Biochemist: A tryptophan stands out on one helix of our target, phosphinothricin N-acetyltransferase.

The target sequence is MSATYPAAALLLRPSAAADLPALTALYGWHAQHGSGTFELEGPSLEEMARRRDDVLAKGLPWLVAERHGDLLGYAYAAPFRPRLAYRFALEDSIYLAPHAHRQGVGRALLAELISRCEAWGARQMFAVIGDSTNAASIGLHRALGFADVGTMHAAGWKFDRWLDVVIMQRRLGDGDATPPSDCPPAGGRS

The starting minibinder is SEEEEVRRLAREFREAERRILRYSNSISIQILGQWGEAAIASGDADEIRRALRTAINLARGFEESQ

Predicted complex (target, then binder):
């Protein structure tokens, strides 16, 4: 009679600098294999560190999902566009390890990211999804309350074909119902 | 022993790395290799296990996408 071991609890946490080699390798796989990023080759360790530092310097979250030290994915938010009028609009980025699909990891990461970005004071979140055939990412975002905005046809070239970009959006916090604060809550200054 | 465990993990990591190298030797795969070898050199079995899990997962991802 065999014993059934319980599945390890999924742990969501802020990233640490020690995660950078695993994050860089995972993102590099997505850059080479998938259409979820339009980068053609993954960044160096130093460049990934700089990207993470830029997110953290804004008081924005960079989250990791793990189980027993096994990296299952990560997610972060960054400003949707650099111009100052966009300062309450964020874009999410989510990348899962190849083995982590269909285990609720993406949903857990995105839900926690949304919660932290609401606490940060953001009012809109955008998903910029490559390609229009990326049913997993589109479905994940729809399940968490994102609505379709539109499709930018043939915006990228990868894998010897043109790729679309799907834009989705959801409201954070009060959305457009009240004026925003100029002082983000995560230790930011106005 | 701890030394025997590190040697076993090192063999497994290098095998997983060889699986990946059939598909890719990009900068990110070179970084994975450097990470695993640094962990092996340090004798930190937990860090070797983290690198090994990452390598096995990526190897499966490459193999399943082909």
């Amino acid at each position: 009679m065999s014993a059934t071991y319980p599945a390890a609890a999924l742990l969501l946490r802020p990233s640490a600098a020690a995660d950078l080699p695993a994050l860089t390798a995972l993102y590099g796989w997505h850059a080479q294999h998938g259409s979820g990023t339009f980068e053609l080759e993954g960044p160096s360790l130093e460049e990934m560190a700089r990207r993470r530092d830029d997110v953290l310097a804004k008081g924005l979250p960079w989250l990791v999902a793990e189980r027993h030290g096994d990296l299952l994915g990560y997610a972060y938010a960054a400003p949707f566009r650099p111009r100052l009028a966009y300062r309450f609009a964020l874009e999410d980025s989510i990348y899962l390890a190849p083995h982590a699909h269909r285990q609720g990891v993406g949903r857990a990461l995105l839900a926690e990211l949304i919660s932290r970005c609401e606490a940060w004071g953001a009012r809109q979140m955008f998903a910029v999804i490559g390609d229009s055939t990326n049913a997993a990412s589109i479905g994940l975002h729809r399940a968490l309350g994102f609505a379709d905005v539109g499709t930018m046809h043939a915006a990228g070239w990868k894998f010897d074909r043109w790729l679309d970009v799907v834009i989705m959006q959801r409201r954070l916090g009060d959305g457009d119902a009240t004026p925003p604060s100029d002082c983000p809550p995560a230790g930011g200054r106005s | 022993s701890e030394e025997e465990e590190v040697r076993r993990l090192a063999r497994e990591f290098r095998e997983a790395e060889r699986r990946i190298l059939r598909y890719s030797n990009s900068i990110s795969i070179q970084i994975l290799g450097q990470w695993g070898e640094a962990a092996i050199a340090s004798g930190d079995a937990d860090e070797i296990r983290r690198a090994l899990r990452t390598a096995i997962n990526l190897a499966r991802g490459f193999e399943e996408s082909q």

How do they meet?

Structural biologist: Every structure and outcome here is computed, with no affinity measurements behind it. That tryptophan is target W29, and L58 and F62 on the binder's third helix lie against it. On the second helix, binder W35 covers target P21 and A22.

Biochemist: Is L58A/G61S/S65T likely to hurt the interaction?

Structural biologist: Yes, predicted binding falls sharply. Binder L58 rests against target A25, L26, W29 and P98, G61 grazes W29 and P98, and S65 hydrogen-bonds to target H33. The variant cannot be placed reliably. Losing leucine's hydrophobic bulk may matter, but the three edits are confounded.

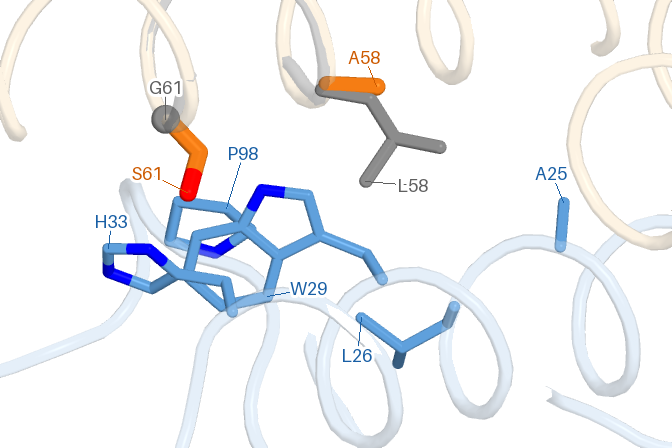
Binder L58A/G61S is overlaid on the earlier pose, with old side chains gray, new ones orange, and target A25, L26, W29, H33 and P98 blue. These views use one predicted model apiece and draw its polar contacts as dashes; the text follows the consensus of the predictions, so the two can differ.

Biochemist: Would the binder bind better or worse after I40L?

Structural biologist: Far better, by prediction, making this the running best. Neither side chain at this second-helix position keeps contact with the target, yet the pose shifts. Binder S28 gains hydrogen bonds to the backbone of target A25 and W29, while binder I31 leaves target S44 and L45. The effect seems indirect, perhaps through how the binder's helices fit together.

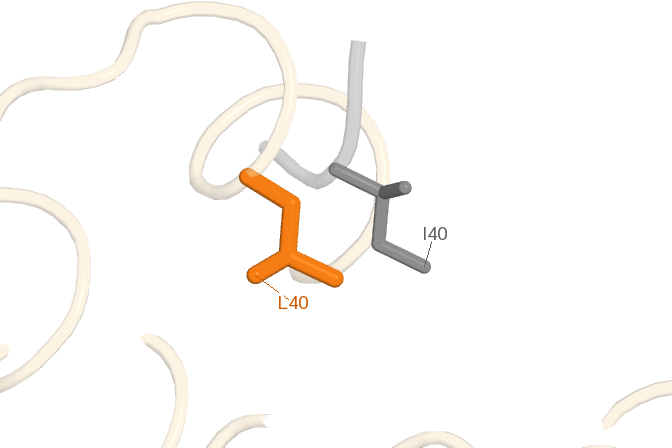
Binder I40L is shown with no target residue near enough to draw.

Biochemist: Does S28G reduce binding?

Structural biologist: Yes, it reduces predicted binding. Glycine lacks the hydroxyl, loses both backbone hydrogen bonds and only brushes target A25. Its flexibility may also loosen the second helix.

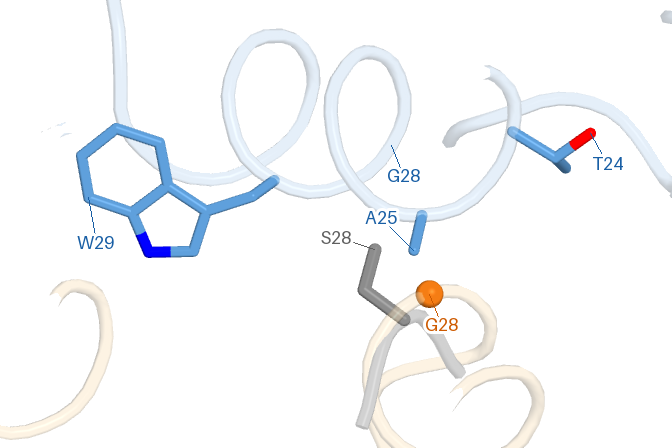
Binder S28G appears beside target T24, A25, G28 and W29.

Biochemist: Does the F62L design bind less well than the running best?

Structural biologist: Yes, far less well in the model. Binder F62 spans target A25, L26, W29 and P98, whereas leucine reaches only the last two. The broad aromatic ring probably fills this hydrophobic patch better.

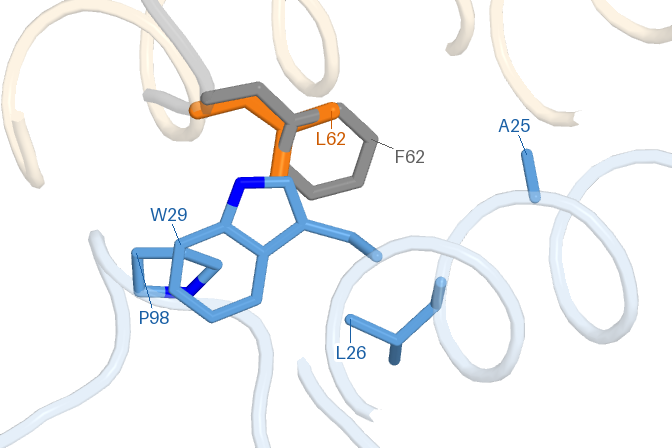
Binder F62L is drawn with target A25, L26, W29 and P98.

Biochemist: Is S26N/R50A/F62N likely to hurt?

Structural biologist: Yes, a large loss is predicted, with no dependable pose. Binder S26, in a loop, only skims target Q32, as third-helix R50 does target G69. Putting polar asparagine into F62's hydrophobic patch is a plausible cause, though it isn't isolated.

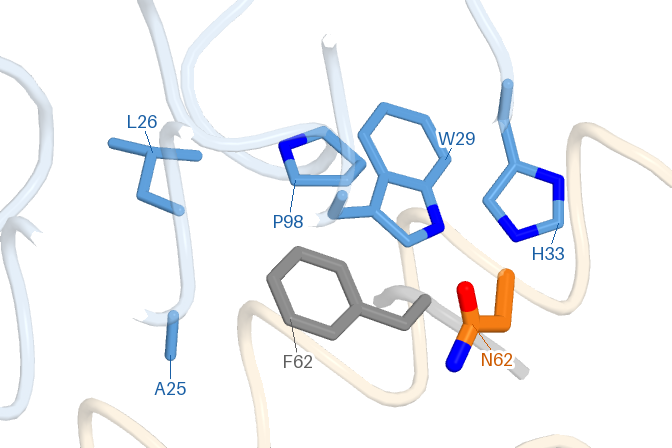
Binder F62N is overlaid on the earlier pose near target A25, L26, W29, H33 and P98.

Biochemist: Would binding be better or worse after S28A/L32A/N57H?

Structural biologist: Much worse, as computed. Binder S28 supplies its backbone bonds, L32 leans on target A25, and N57 hydrogen-bonds to target D70 beside H99. All three edits could disturb those contacts, but no trustworthy arrangement emerges, and I can't apportion the loss.

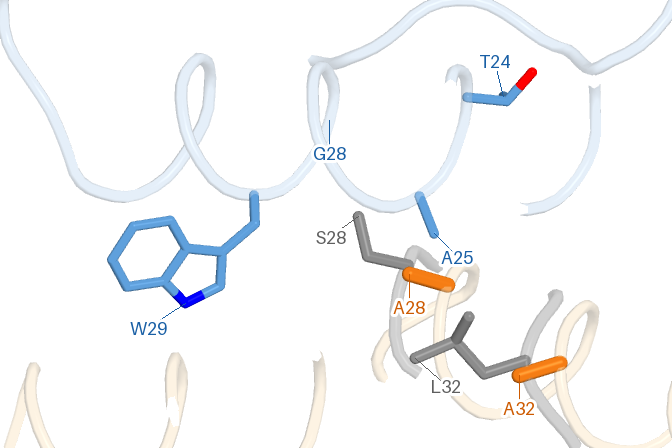
Binder S28A/L32A is laid onto the earlier pose beside target T24, A25, G28 and W29.

Biochemist: Does S26N/L58I/F62Y reduce binding?

Structural biologist: Yes, predicted binding drops greatly. Binder N26 gains a hydrogen bond to target Q32, and Y62 one to the backbone of target W29. However, Y62 leaves target A25, L26 and P98, binder position 58 trades target A22 and A97 for L26, and binder S28 loses both backbone bonds. The new polar contacts apparently cannot compensate.

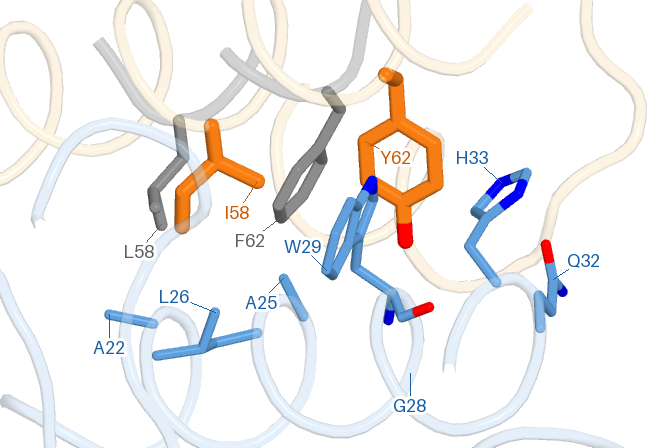
Binder L58I/F62Y appears with target A22, A25, L26, W29, Q32 and H33.

Biochemist: Does S28D/E47A/G61A bind less well than the running best?

Structural biologist: Yes, it is expected to bind far less well, and its placement is uncertain. Binder E47 has no lasting target contact, and G61 just grazes target P98. Aspartate at 28 may sit poorly beside backbone carbonyls, since it normally cannot donate a hydrogen bond, but the other edits could contribute.

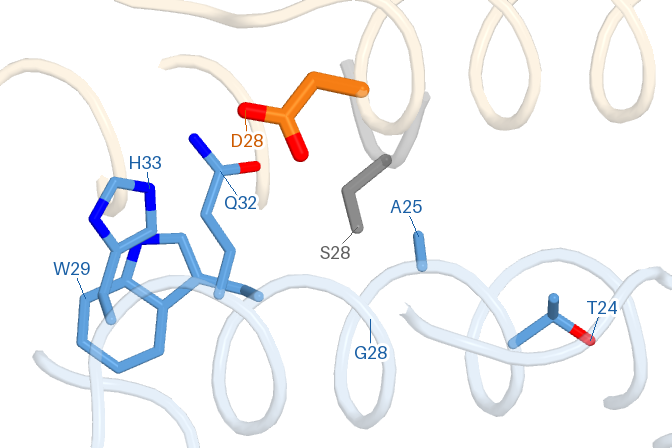
Binder S28D is shown near target T24, A25, G28, W29, Q32 and H33.

Biochemist: Is W35I likely to hurt the interaction?

Structural biologist: Yes, severely, according to the prediction. Binder W35 lays its flat ring over target P21 and A22, and with isoleucine no convincing pose appears. Aromatic faces pair well with proline rings, which a short, branched side chain probably cannot mimic.

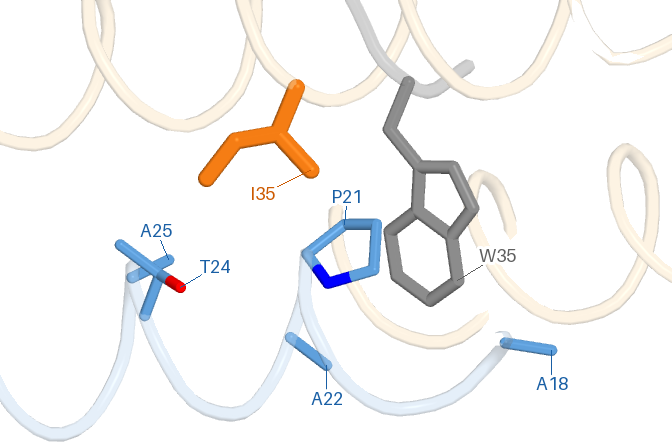
Binder W35I is drawn with target A18, P21, A22, T24 and A25.

Biochemist: Better or worse after R50V?

Structural biologist: Far worse in the model, with no reliable pose. Binder R50 only brushes target G69 in the running best, so its contacts don't explain this. Valine's low helix propensity might play a part.

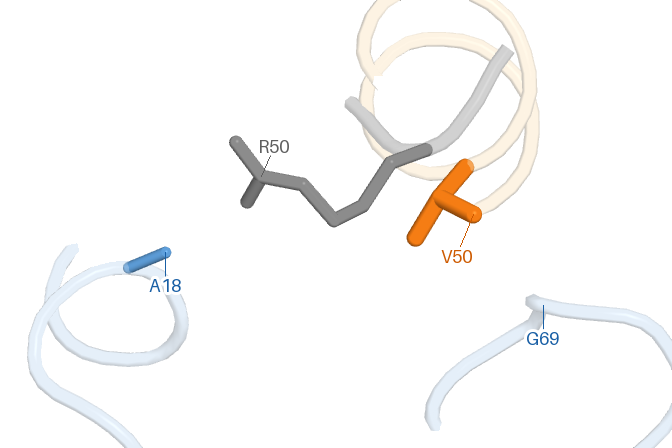
Binder R50V is overlaid on the earlier pose near target A18 and G69.

Biochemist: Does W35M reduce binding?

Structural biologist: Yes, the computed reduction is large. Methionine still touches target P21 and A22, but binder R53 loses its hydrogen bond to the backbone of target H68. A flexible chain may brace the interface less well than a rigid ring.

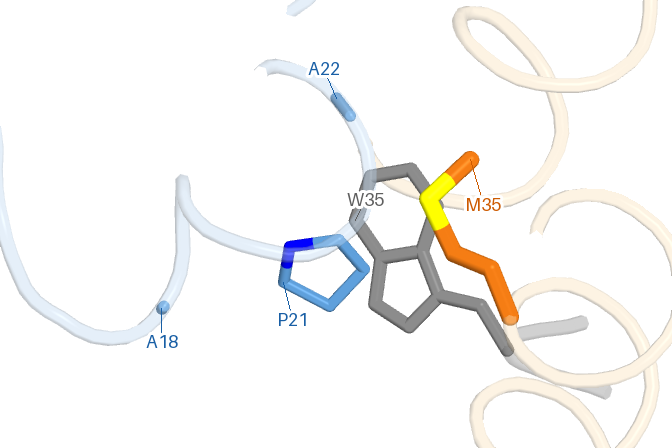
Binder W35M appears beside target A18, P21 and A22.

Biochemist: Does S28T/L32V/L58N bind less well than the running best?

Structural biologist: Yes, far less well by prediction, and it finds no settled position. Binder S28 and L32, both against target A25, become beta-branched, which helices tend to dislike. Binder L58, against target A22 and A97, becomes polar. Any of these could be responsible.

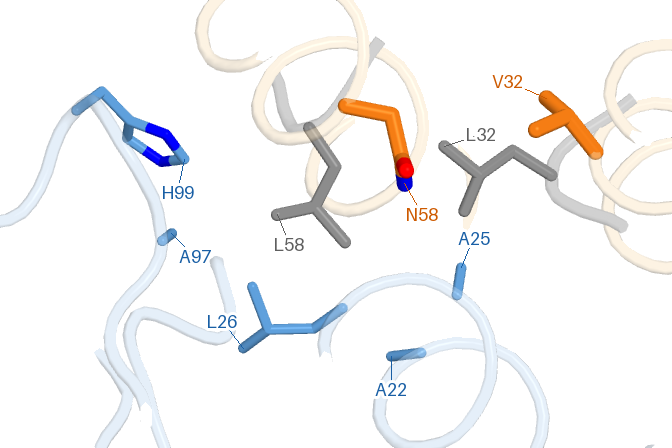
Binder L32V/L58N is laid onto the earlier pose with target A22, A25, L26, A97 and H99.

Biochemist: Is S26D/A59L/S65A likely to hurt?

Structural biologist: No, it is predicted to help, and becomes the running best. Binder D26 now lies against target Q32 and hydrogen-bonds to H33, a suitable partner for a carboxylate. On the third helix, L59 makes no steady target contact, A65 eases away from target W29, and F62 loses target A25 and L26. No single edit can take the credit.

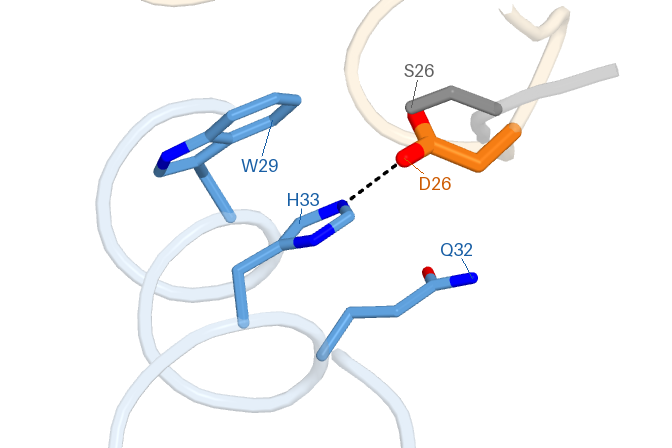
Binder S26D is shown with target W29, Q32 and H33.

Biochemist: Would it bind better or worse after I27P/S28N/A51K?

Structural biologist: Worse, as modelled. Binder N28 hydrogen-bonds to target Q32 and the G28 backbone, replacing serine's bonds to A25 and W29. Binder P27 newly grazes target Q32, and position 51 stays out of contact. The exchanged bonds may be less useful, or proline may alter the start of the second helix.

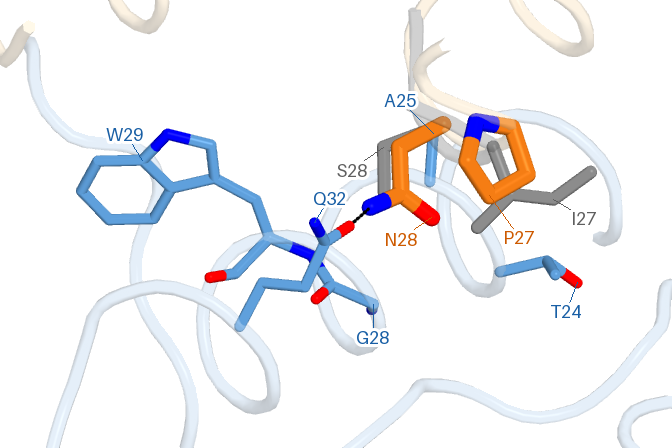
Binder I27P/S28N appears near target T24, A25, G28, W29 and Q32.

Biochemist: Does R14Y reduce binding?

Structural biologist: No, predicted binding holds about level. Neither residue at this first-helix position steadily touches the target, which probably explains it. The edit isn't kept.

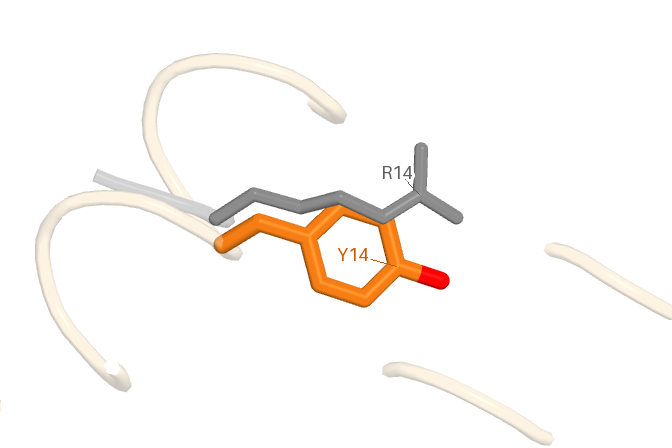
Binder R14Y is shown with no target residue within drawing range.

Biochemist: Does W35Y bind less well than the running best?

Structural biologist: Yes, less well in the prediction. Tyrosine keeps target P21 but loses A22, suggesting that its smaller ring covers too little of the patch.

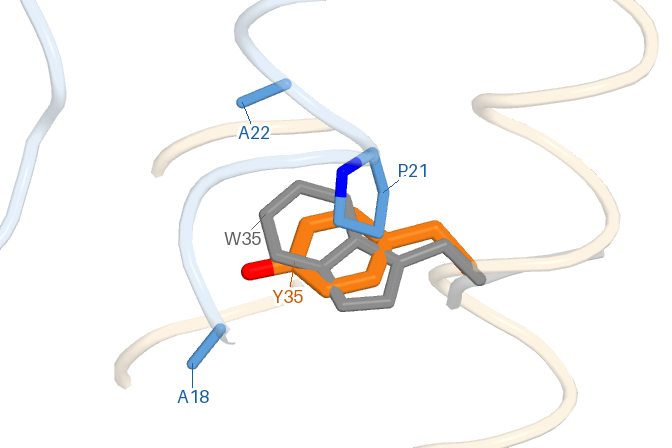
Binder W35Y is drawn beside target A18, P21 and A22.

Biochemist: Is D26S likely to hurt the interaction?

Structural biologist: No, it is expected to stay about the same, and D26 remains. Serine loses the bond to target H33 and only skims Q32, so that bond seems dispensable. The earlier gain may therefore owe more to A59L, S65A or both.

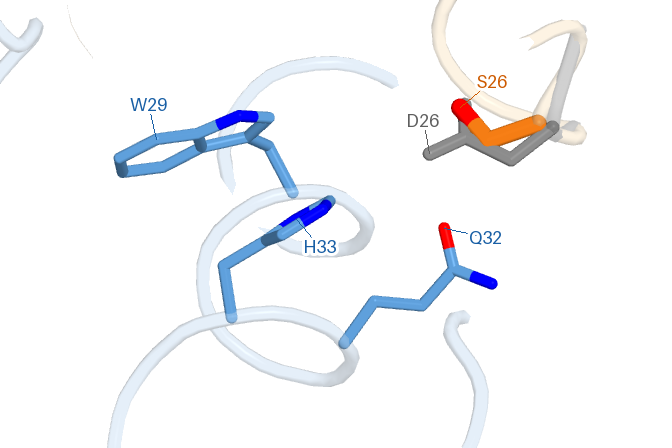
Binder D26S appears with target W29, Q32 and H33.

Biochemist: Which design is best overall?

Structural biologist: The one carrying S26D/I40L/A59L/S65A, predicted to bind far better than the start, with a confidently modelled interface.

Its sequence is SEEEEVRRLAREFREAERRILRYSNDISIQILGQWGEAALASGDADEIRRALRTAINLLRGFEEAQ

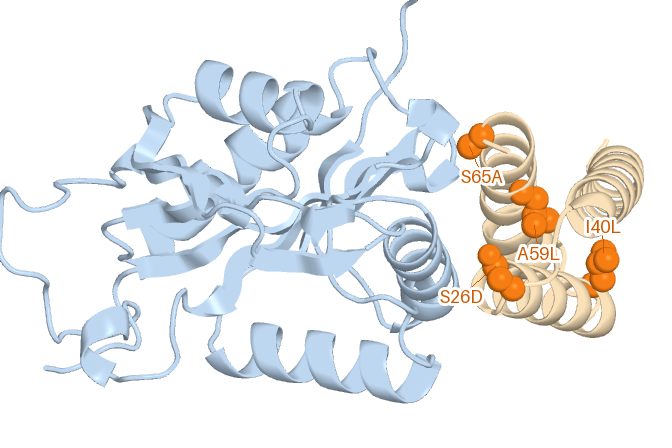
The final complex shows the target pale blue, the binder pale orange, and side chains that differ from the start as orange spheres.

Biochemist: What does this target want from a binder?

Structural biologist: The predictions favor tryptophan at binder position 35 over target P21 and A22, phenylalanine at 62 against target W29 and P98, and serine at 28 bonding to the backbone of target A25 and W29. They also favor leucine at 40, away from the interface, and arginine at 50, which bonds to the backbone of target A18 in the final design.

Around these, hydrophobic binder I31, L32 and L58 meet the target's helical surface, while polar R53, T54 and N57 hydrogen-bond along target H68 to L71, though no single edit tests those six. The predictions argue against smaller side chains at 35 or 62, glycine at 28 and valine at 50, and against adding hydrogen bonds at the expense of those S28 already makes.